The target is a bacterial type II toxin-antitoxin system HicA family toxin.

Target sequence: MGSYEKIWQKIIDGNSDANIDFEDICKLLQKIGFEMRVKGSHHIFRMDGVEERINVQKDGAKAKPYQVRQIRKVLILNKLKEKL

Starting antibody Fv, with VH and VL each numbered sequentially: VH: QVQLLESGGKLVKPGGSLRLSCAASGFTFSKYEMIWIRQAPGKGLEWISYIYKSAGETIYADSLMGRFTISRDNAKNSLYLQMNSLRTEDTAVYYCARLSEIEVLGYSLPLVPDHWGQGTLVTVSS VL: DIVMTQSPLSLPVTPGEPASISCRSSQSLLINGEYGFLEWYLQKPGQSPQLLIYLGSKRFSGVPDRFSGSGSGTDFTLKISRVEAEDAGVYYCMQSLQPPGTFGGGTKVEIK

The two are predicted to dock like this:
């Protein structure tokens, strides 16, 4: 299983939302096709055809858990596995 | 046949501590995320905290300021809430609830509290 | 946190008449323009809350079809086509988009 596939599975499984590396999320979202803009600690992701704007904020080396839960819903409900 | 039964609510003085329990039956407890929700007398509903299926991941409402700890024992089908440094504003009925798994596009998402216990009353008064 | 605002605070209803309850969120609850992460609960007097509607419009198991949910983005409505005496209680909306979930302040439905 490739590194992006492992990150995807960890997000989708929903068992480790407090323990997902911030950099891994940023890399995964860009691999899928999101464009990233940085404002302070906030990394904001947008993609044509996806209405939702994703905001990822660091909590140490990890992403904030509630944002991981939001990202999971956006990934699933916009069927973004196809773009990985 | 899903049953959730809270216990441990009682009168405590401000600054005191109290541990609530929730006994689960009628479903595979370890496969569900669990939550605590409270309702002050005559007031609305407030999410307090939830815990992921594996007991390792937890989320708390900011208003708790680190005073409460949610935990679970999947072998005992039990959910717990340890409450410390209690204040009069913590007076409420405390409910445990189960998050429903909903299948969407071939994935199971924990979405909504679908079964609630009867609640246990915590009164914080001098 | 996502703020949920309900109106009205109180709704007296004659049995057999329709009722309508509004809920507004401080931000959109939609994903993919289709999935609205809004739930409706009824808390009857002396009871714990019970789920009526999830994902904006889907009835939970055992909920009568006189209950319907609709709405989009930030504005959601619960309708009861013909109110019965057993429908009395406090209705709450809840957003399930972001943990912790947040509830509206409630709408008390009273049977006149």

All structures here are predicted, and each effect comes from comparing the modelled interfaces by score, so nothing is measured.

The first mutant combines VH Tyr107Phe with VL Ile31Val and Pro99Met, and it is predicted to weaken binding greatly. In the parent, VH Tyr107 lies against target Ile12 and Ile76, VL Ile31 against target Glu52, Lys73 and Leu77, and VL Pro99 against target Tyr66. The edits remove a hydroxyl, shorten a hydrophobic side chain and give up a rigid ring. The mutant cannot be placed reliably on the target, so the costly edit is unknown.

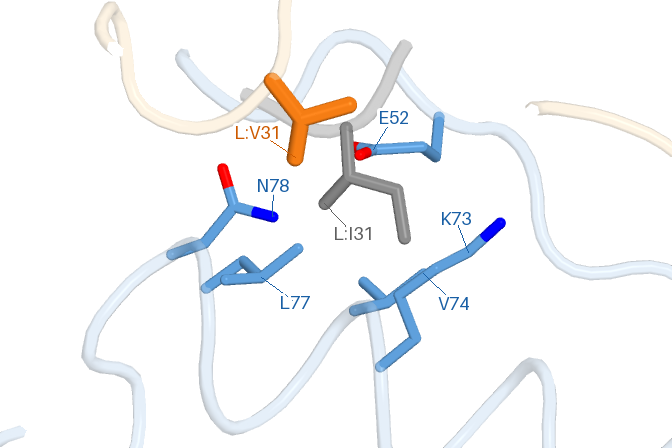
VL Ile31Val near target Glu52, Lys73 and Leu77, with the old side chain gray, the new one orange and the target blue. The close-ups each come from a single predicted structure, whose polar contacts are dashed; a bond that most other predictions lack is treated as absent in the text.

VH Glu33Arg, Tyr50Trp and Ile59Thr together are far inferior by the score. The parent's VH Glu33 forms a salt bridge with target Arg69, which VH Tyr50 also touches and hydrogen bonds, while VH Ile59 has no steady partner. The mutant's position is uncertain, but facing arginine with arginine and removing the tyrosine hydroxyl could both hurt.

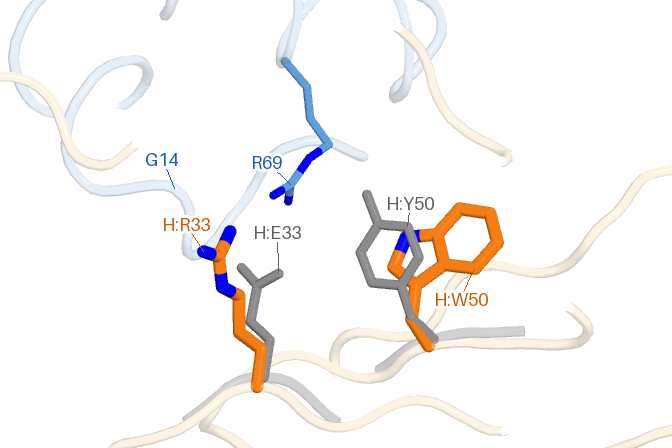
VH Glu33Arg and Tyr50Trp overlaid on the parent's pose, with target Gly14 and Arg69.

Pairing VH Glu33Pro with VL Ile31Val is predicted to weaken binding. Proline cannot make the salt bridge to target Arg69 and may distort the backbone, and valine has less reach toward target Lys73 and Leu77. No dependable structure emerges to tell these explanations apart.

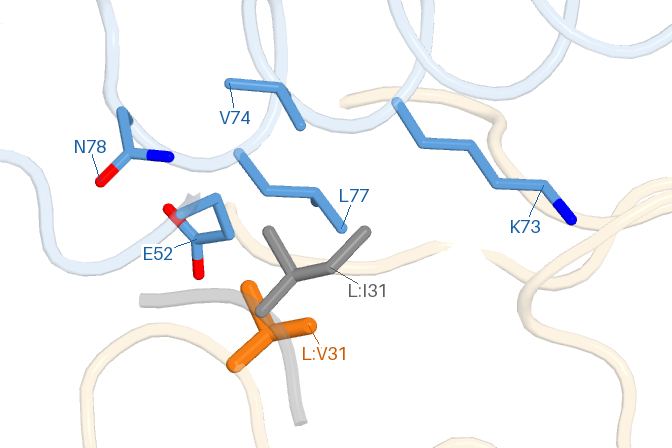
VL Ile31Val overlaid on the parent's pose, with target Glu52, Lys73 and Leu77.

With VH Gly56Ser and Ser108Pro, the design is superior by the score and becomes the parent. Neither position had a steady contact before, and now VH Ser56 only grazes target Ala18 while VH Pro108 still has none. The larger changes are nearby: VH Tyr52 settles against target Ala18 and Pro65, and VH Leu111 takes up packing with target Arg69 as VH Tyr50 gives it up. Both edits restrict backbone freedom, so either may help by shaping its loop.

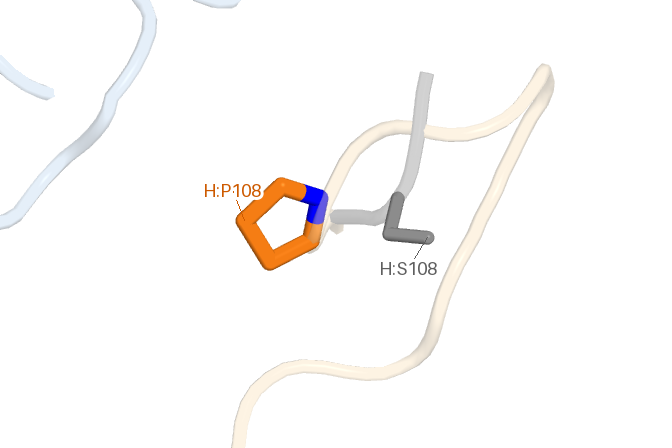
VH Ser108Pro, with no target residue close enough to draw.

The next mutant carries VH Leu111Asp with VL Leu30Val and Ile31Phe. Predicted binding is much weaker, and the model finds no trustworthy placement. An aspartate near target Arg69 sounds attractive, but it removes the leucine that rests against that residue. Phenylalanine may also crowd the space VL Ile31 fills beside target Lys73 and Leu77, whereas VL Leu30 only brushes target Glu52 and has little contact to lose.

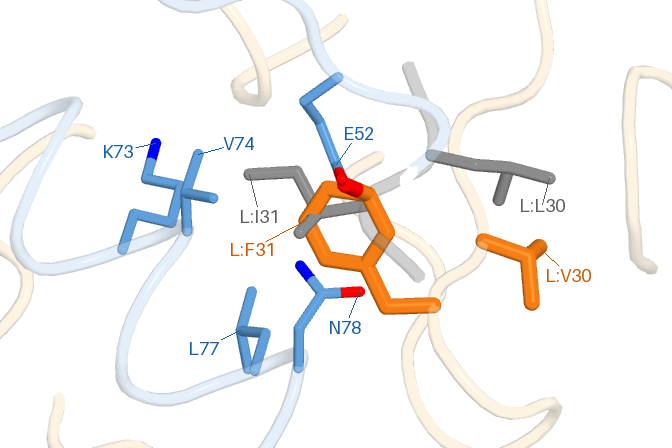
VL Ile31Phe and Leu30Val near target Glu52, Lys73 and Leu77.

VH Val104Ile leaves the score essentially unchanged. The extra carbon turns a glancing contact with target Leu77 into proper packing, but VH Leu109 loses touch with target Ile76. One hydrophobic contact seems to be traded for another, and the parent keeps its valine.

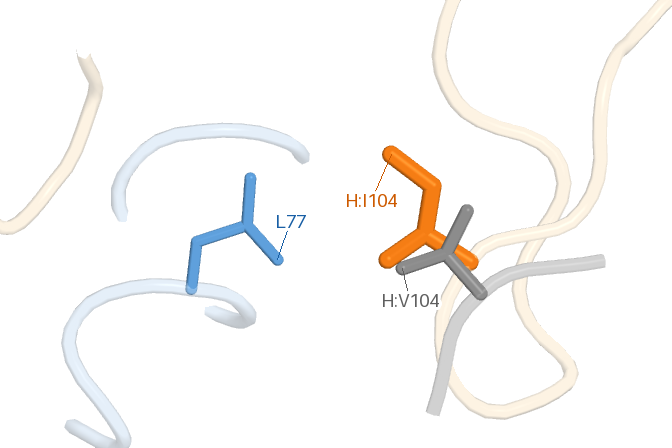
VH Val104Ile beside target Leu77.

A large loss in predicted binding follows VH Leu109Pro with VL Asn32Val. In the parent, VH Leu109 spans target Lys73, Ile76 and Leu77 along a helix. VL Asn32 lies against target Leu77 and Asn78, hydrogen bonds to the Leu77 backbone and makes a backbone hydrogen bond with target Glu52. The mutant's contacts are unresolved, though proline lacks leucine's reach and a valine side chain cannot hydrogen bond.

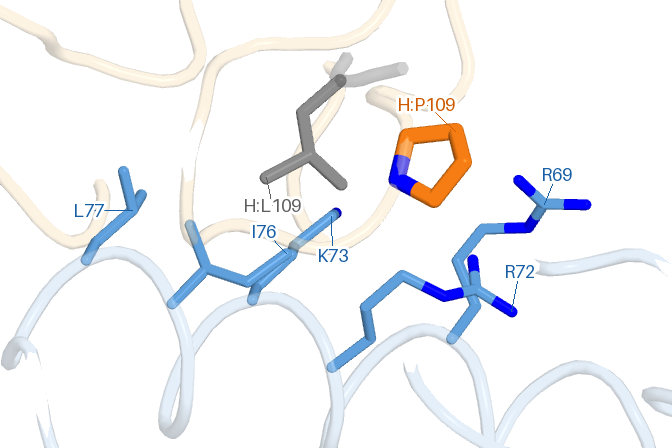
VH Leu109Pro overlaid on the parent's pose, with target Arg69, Lys73, Ile76 and Leu77.

On its own, VH Tyr52Asn is inferior by the score. The tyrosine ring covers target Ala18 and Pro65, small nonpolar residues that suit a flat aromatic partner. Asparagine is shorter and more polar and probably leaves them exposed. The mutant has no reliable placement, but this time the loss belongs to a single edit.

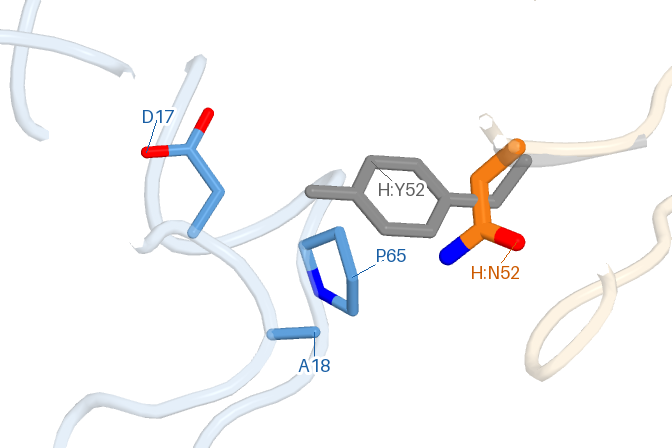
VH Tyr52Asn overlaid on the parent's pose, with target Asp17, Ala18 and Pro65.

Combining VH Tyr107Val and Leu109Tyr with VL Phe37Gln is predicted to weaken binding sharply. The original residues share a largely hydrophobic patch: VH Tyr107 meets target Ile12 and Ile76, VH Leu109 meets target Lys73, Ile76 and Leu77, and VL Phe37 meets target Lys73 and Leu77. Shrinking one, enlarging another and making the third polar plausibly spoils the fit, although no firm structure shows how.

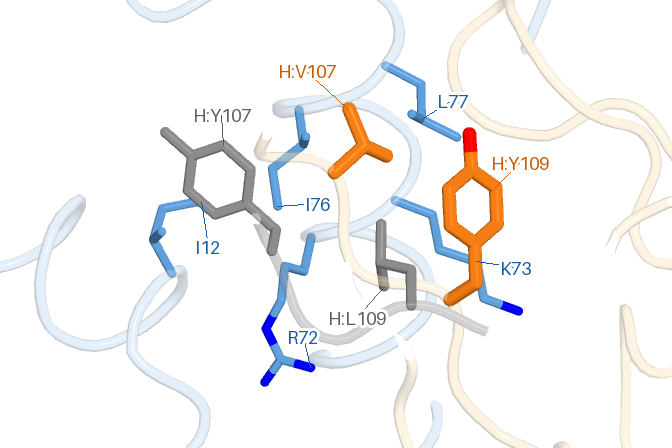
VH Leu109Tyr and Tyr107Val overlaid on the parent's pose, with target Ile12, Lys73, Ile76 and Leu77.

The mutant with VH Tyr52Arg, VH Glu57Asp and VL Tyr35Trp is much inferior by the score, and its position on the target is unsettled. In the parent, VH Glu57 touches target Pro65 and Tyr66 and hydrogen bonds to the Tyr66 backbone, while VL Tyr35 rests on target Leu77. Those contacts could shift with side-chain size. Losing the VH Tyr52 ring from target Ala18 and Pro65 is a likelier suspect, since that position has already proved sensitive.

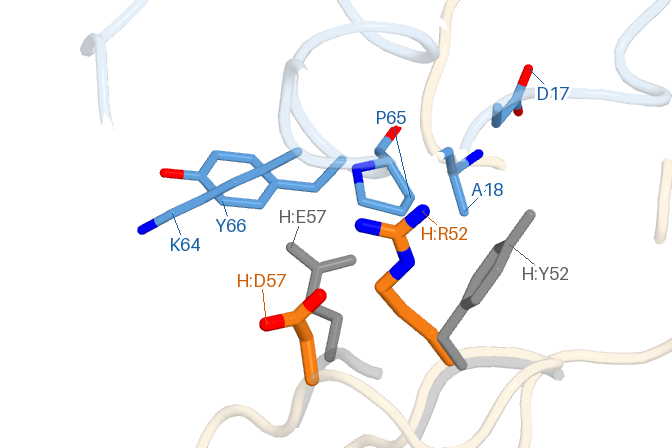
VH Tyr52Arg and Glu57Asp overlaid on the parent's pose, with target Ala18, Lys64, Pro65 and Tyr66.

VH Glu33Ile joins VL Leu30Met and Ile31Leu, and predicted binding falls steeply. The VL edits keep hydrophobic side chains but change their shape near target Glu52, Lys73 and Leu77. The VH edit removes the charge that pairs with target Arg69. That looks the harsher change, but the model cannot place the mutant with any certainty, and the edits are not separable.

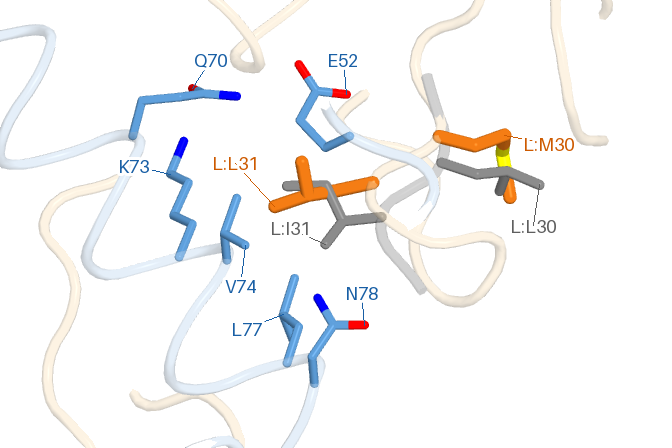
VL Ile31Leu and Leu30Met near target Glu52, Lys73 and Leu77.

VH Glu57Asp and Glu101Asp with VL Leu97Asn are predicted to strengthen binding greatly, and all three pass into the parent. VH Asp57 stays against target Pro65 and Tyr66 and adds target Lys64, though the glutamate's hydrogen bond is no longer seen. VH Asp101 keeps the salt bridge that glutamate made with target Arg69. VL Asn97 retains the backbone hydrogen bonds to target Gln70 and Lys73 and adds a side-chain bond to Lys73, which leucine could not offer.

The surroundings adjust too. The backbones of VH Pro108 and Leu109 now hydrogen bond to target Arg69, and VH Pro108 leans on target Arg72. In exchange, VH Leu109 leaves target Ile76, VL Ile31 leaves target Lys73, and VL Asn32 loses its bond with target Glu52. Closer polar pairing around the basic residues may explain the gain, but no single edit can claim it. Note that VH Glu57Asp has also appeared in a poor mutant: a joint outcome says little about each member.

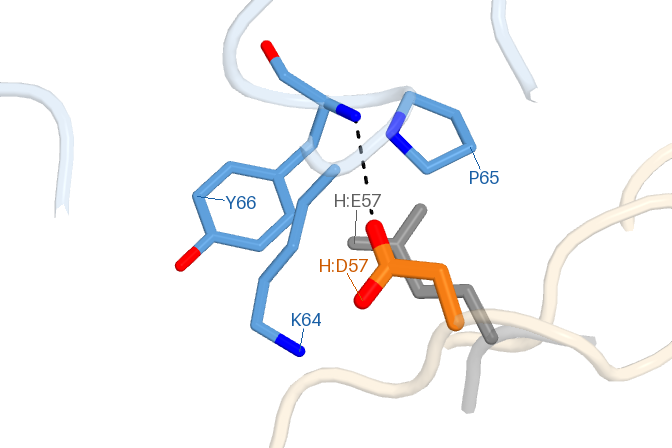
VH Glu57Asp beside target Lys64, Pro65 and Tyr66.

VH Lys31Asn makes no appreciable difference to predicted binding. Neither side chain has a steady target contact, so removing this positive charge appears to matter little. The parent stays as it is.

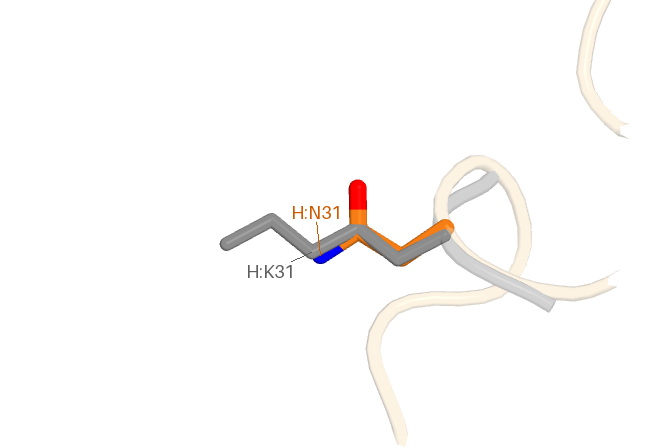
VH Lys31Asn, with no target residue close enough to draw.

The mutant VH Ile102Val is superior by the score and takes over as parent. Neither isoleucine nor valine holds a contact with the target, yet VH Tyr50 now lies against target Tyr66. The smaller side chain may let the loops settle differently, but the contacts do not show the connection.

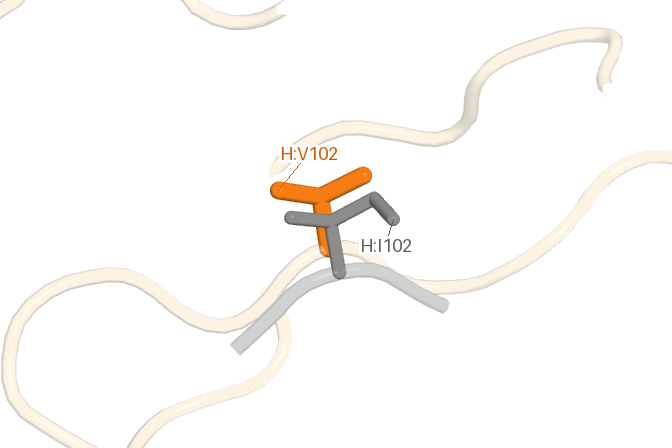
VH Ile102Val, with no target residue close enough to draw.

VH Pro110Gly is predicted to strengthen binding, and the edit is kept. Proline only skims target Arg69, whereas glycine makes a backbone hydrogen bond to it. VH Leu109 gives up its own bond to that arginine and regains target Ile76. Glycine's flexibility probably lets the loop satisfy the arginine while the neighboring leucine returns to its hydrophobic partner.

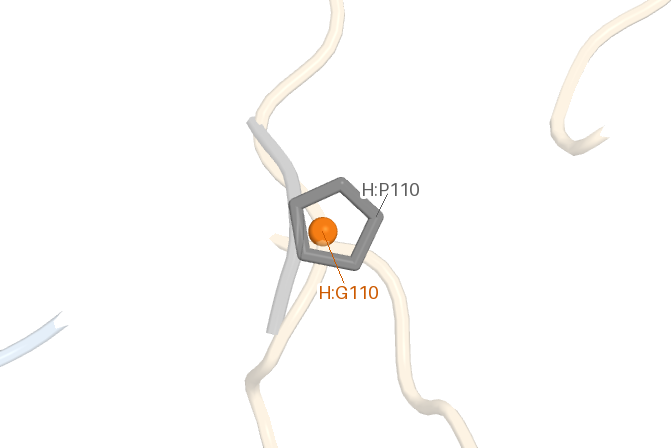
VH Pro110Gly, with no target residue close enough to draw.

This mutant is the best design overall, far superior to the start by the score and with a confidently predicted interface. It carries VH Gly56Ser, Glu57Asp, Glu101Asp, Ile102Val, Ser108Pro and Pro110Gly, plus VL Leu97Asn.

Final sequence: VH: QVQLLESGGKLVKPGGSLRLSCAASGFTFSKYEMIWIRQAPGKGLEWISYIYKSASDTIYADSLMGRFTISRDNAKNSLYLQMNSLRTEDTAVYYCARLSDVEVLGYPLGLVPDHWGQGTLVTVSS VL: DIVMTQSPLSLPVTPGEPASISCRSSQSLLINGEYGFLEWYLQKPGQSPQLLIYLGSKRFSGVPDRFSGSGSGTDFTLKISRVEAEDAGVYYCMQSNQPPGTFGGGTKVEIK

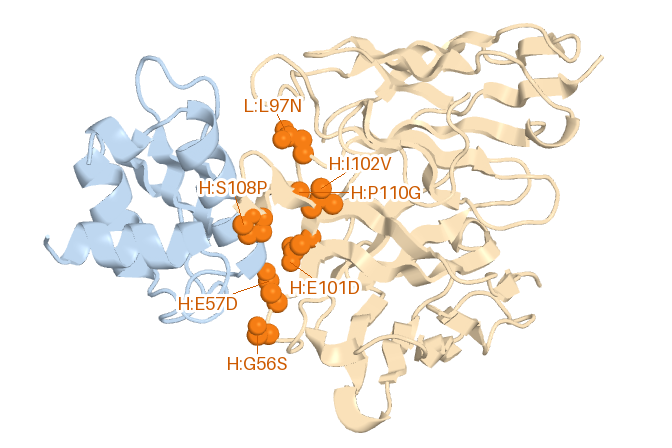
The final complex, with the target pale blue, the binder pale orange and side chains that differ from the start as orange spheres.

The predictions favor a binder that surrounds target Arg69 with acidic side chains and backbone hydrogen bonds, here from VH Glu33, Asp101, Pro108 and Gly110, with VH Leu111 alongside. Target Lys73 suits a small polar partner such as VL Asn97. The patch of target Ile12, Ile76 and Leu77 calls for aromatic and aliphatic cover, supplied by VH Leu105, Tyr107 and Leu109 and VL Phe37. Target Ala18 and Pro65 favor a ring at VH 52, while target Tyr66 sits among VH Tyr50, Ile59 and Leu111 and VL Pro99 and offers its backbone to VH Asp57. Small edits that may reshape CDR-H3 can help even without touching the target.

The clearest thing to avoid is trading VH Tyr52 for a small polar residue. The predictions also disfavor removing the charge at VH Glu33, replacing VL Ile31 and substantially reshaping the hydrophobic cover, though those warnings rest on mutants with several edits at once.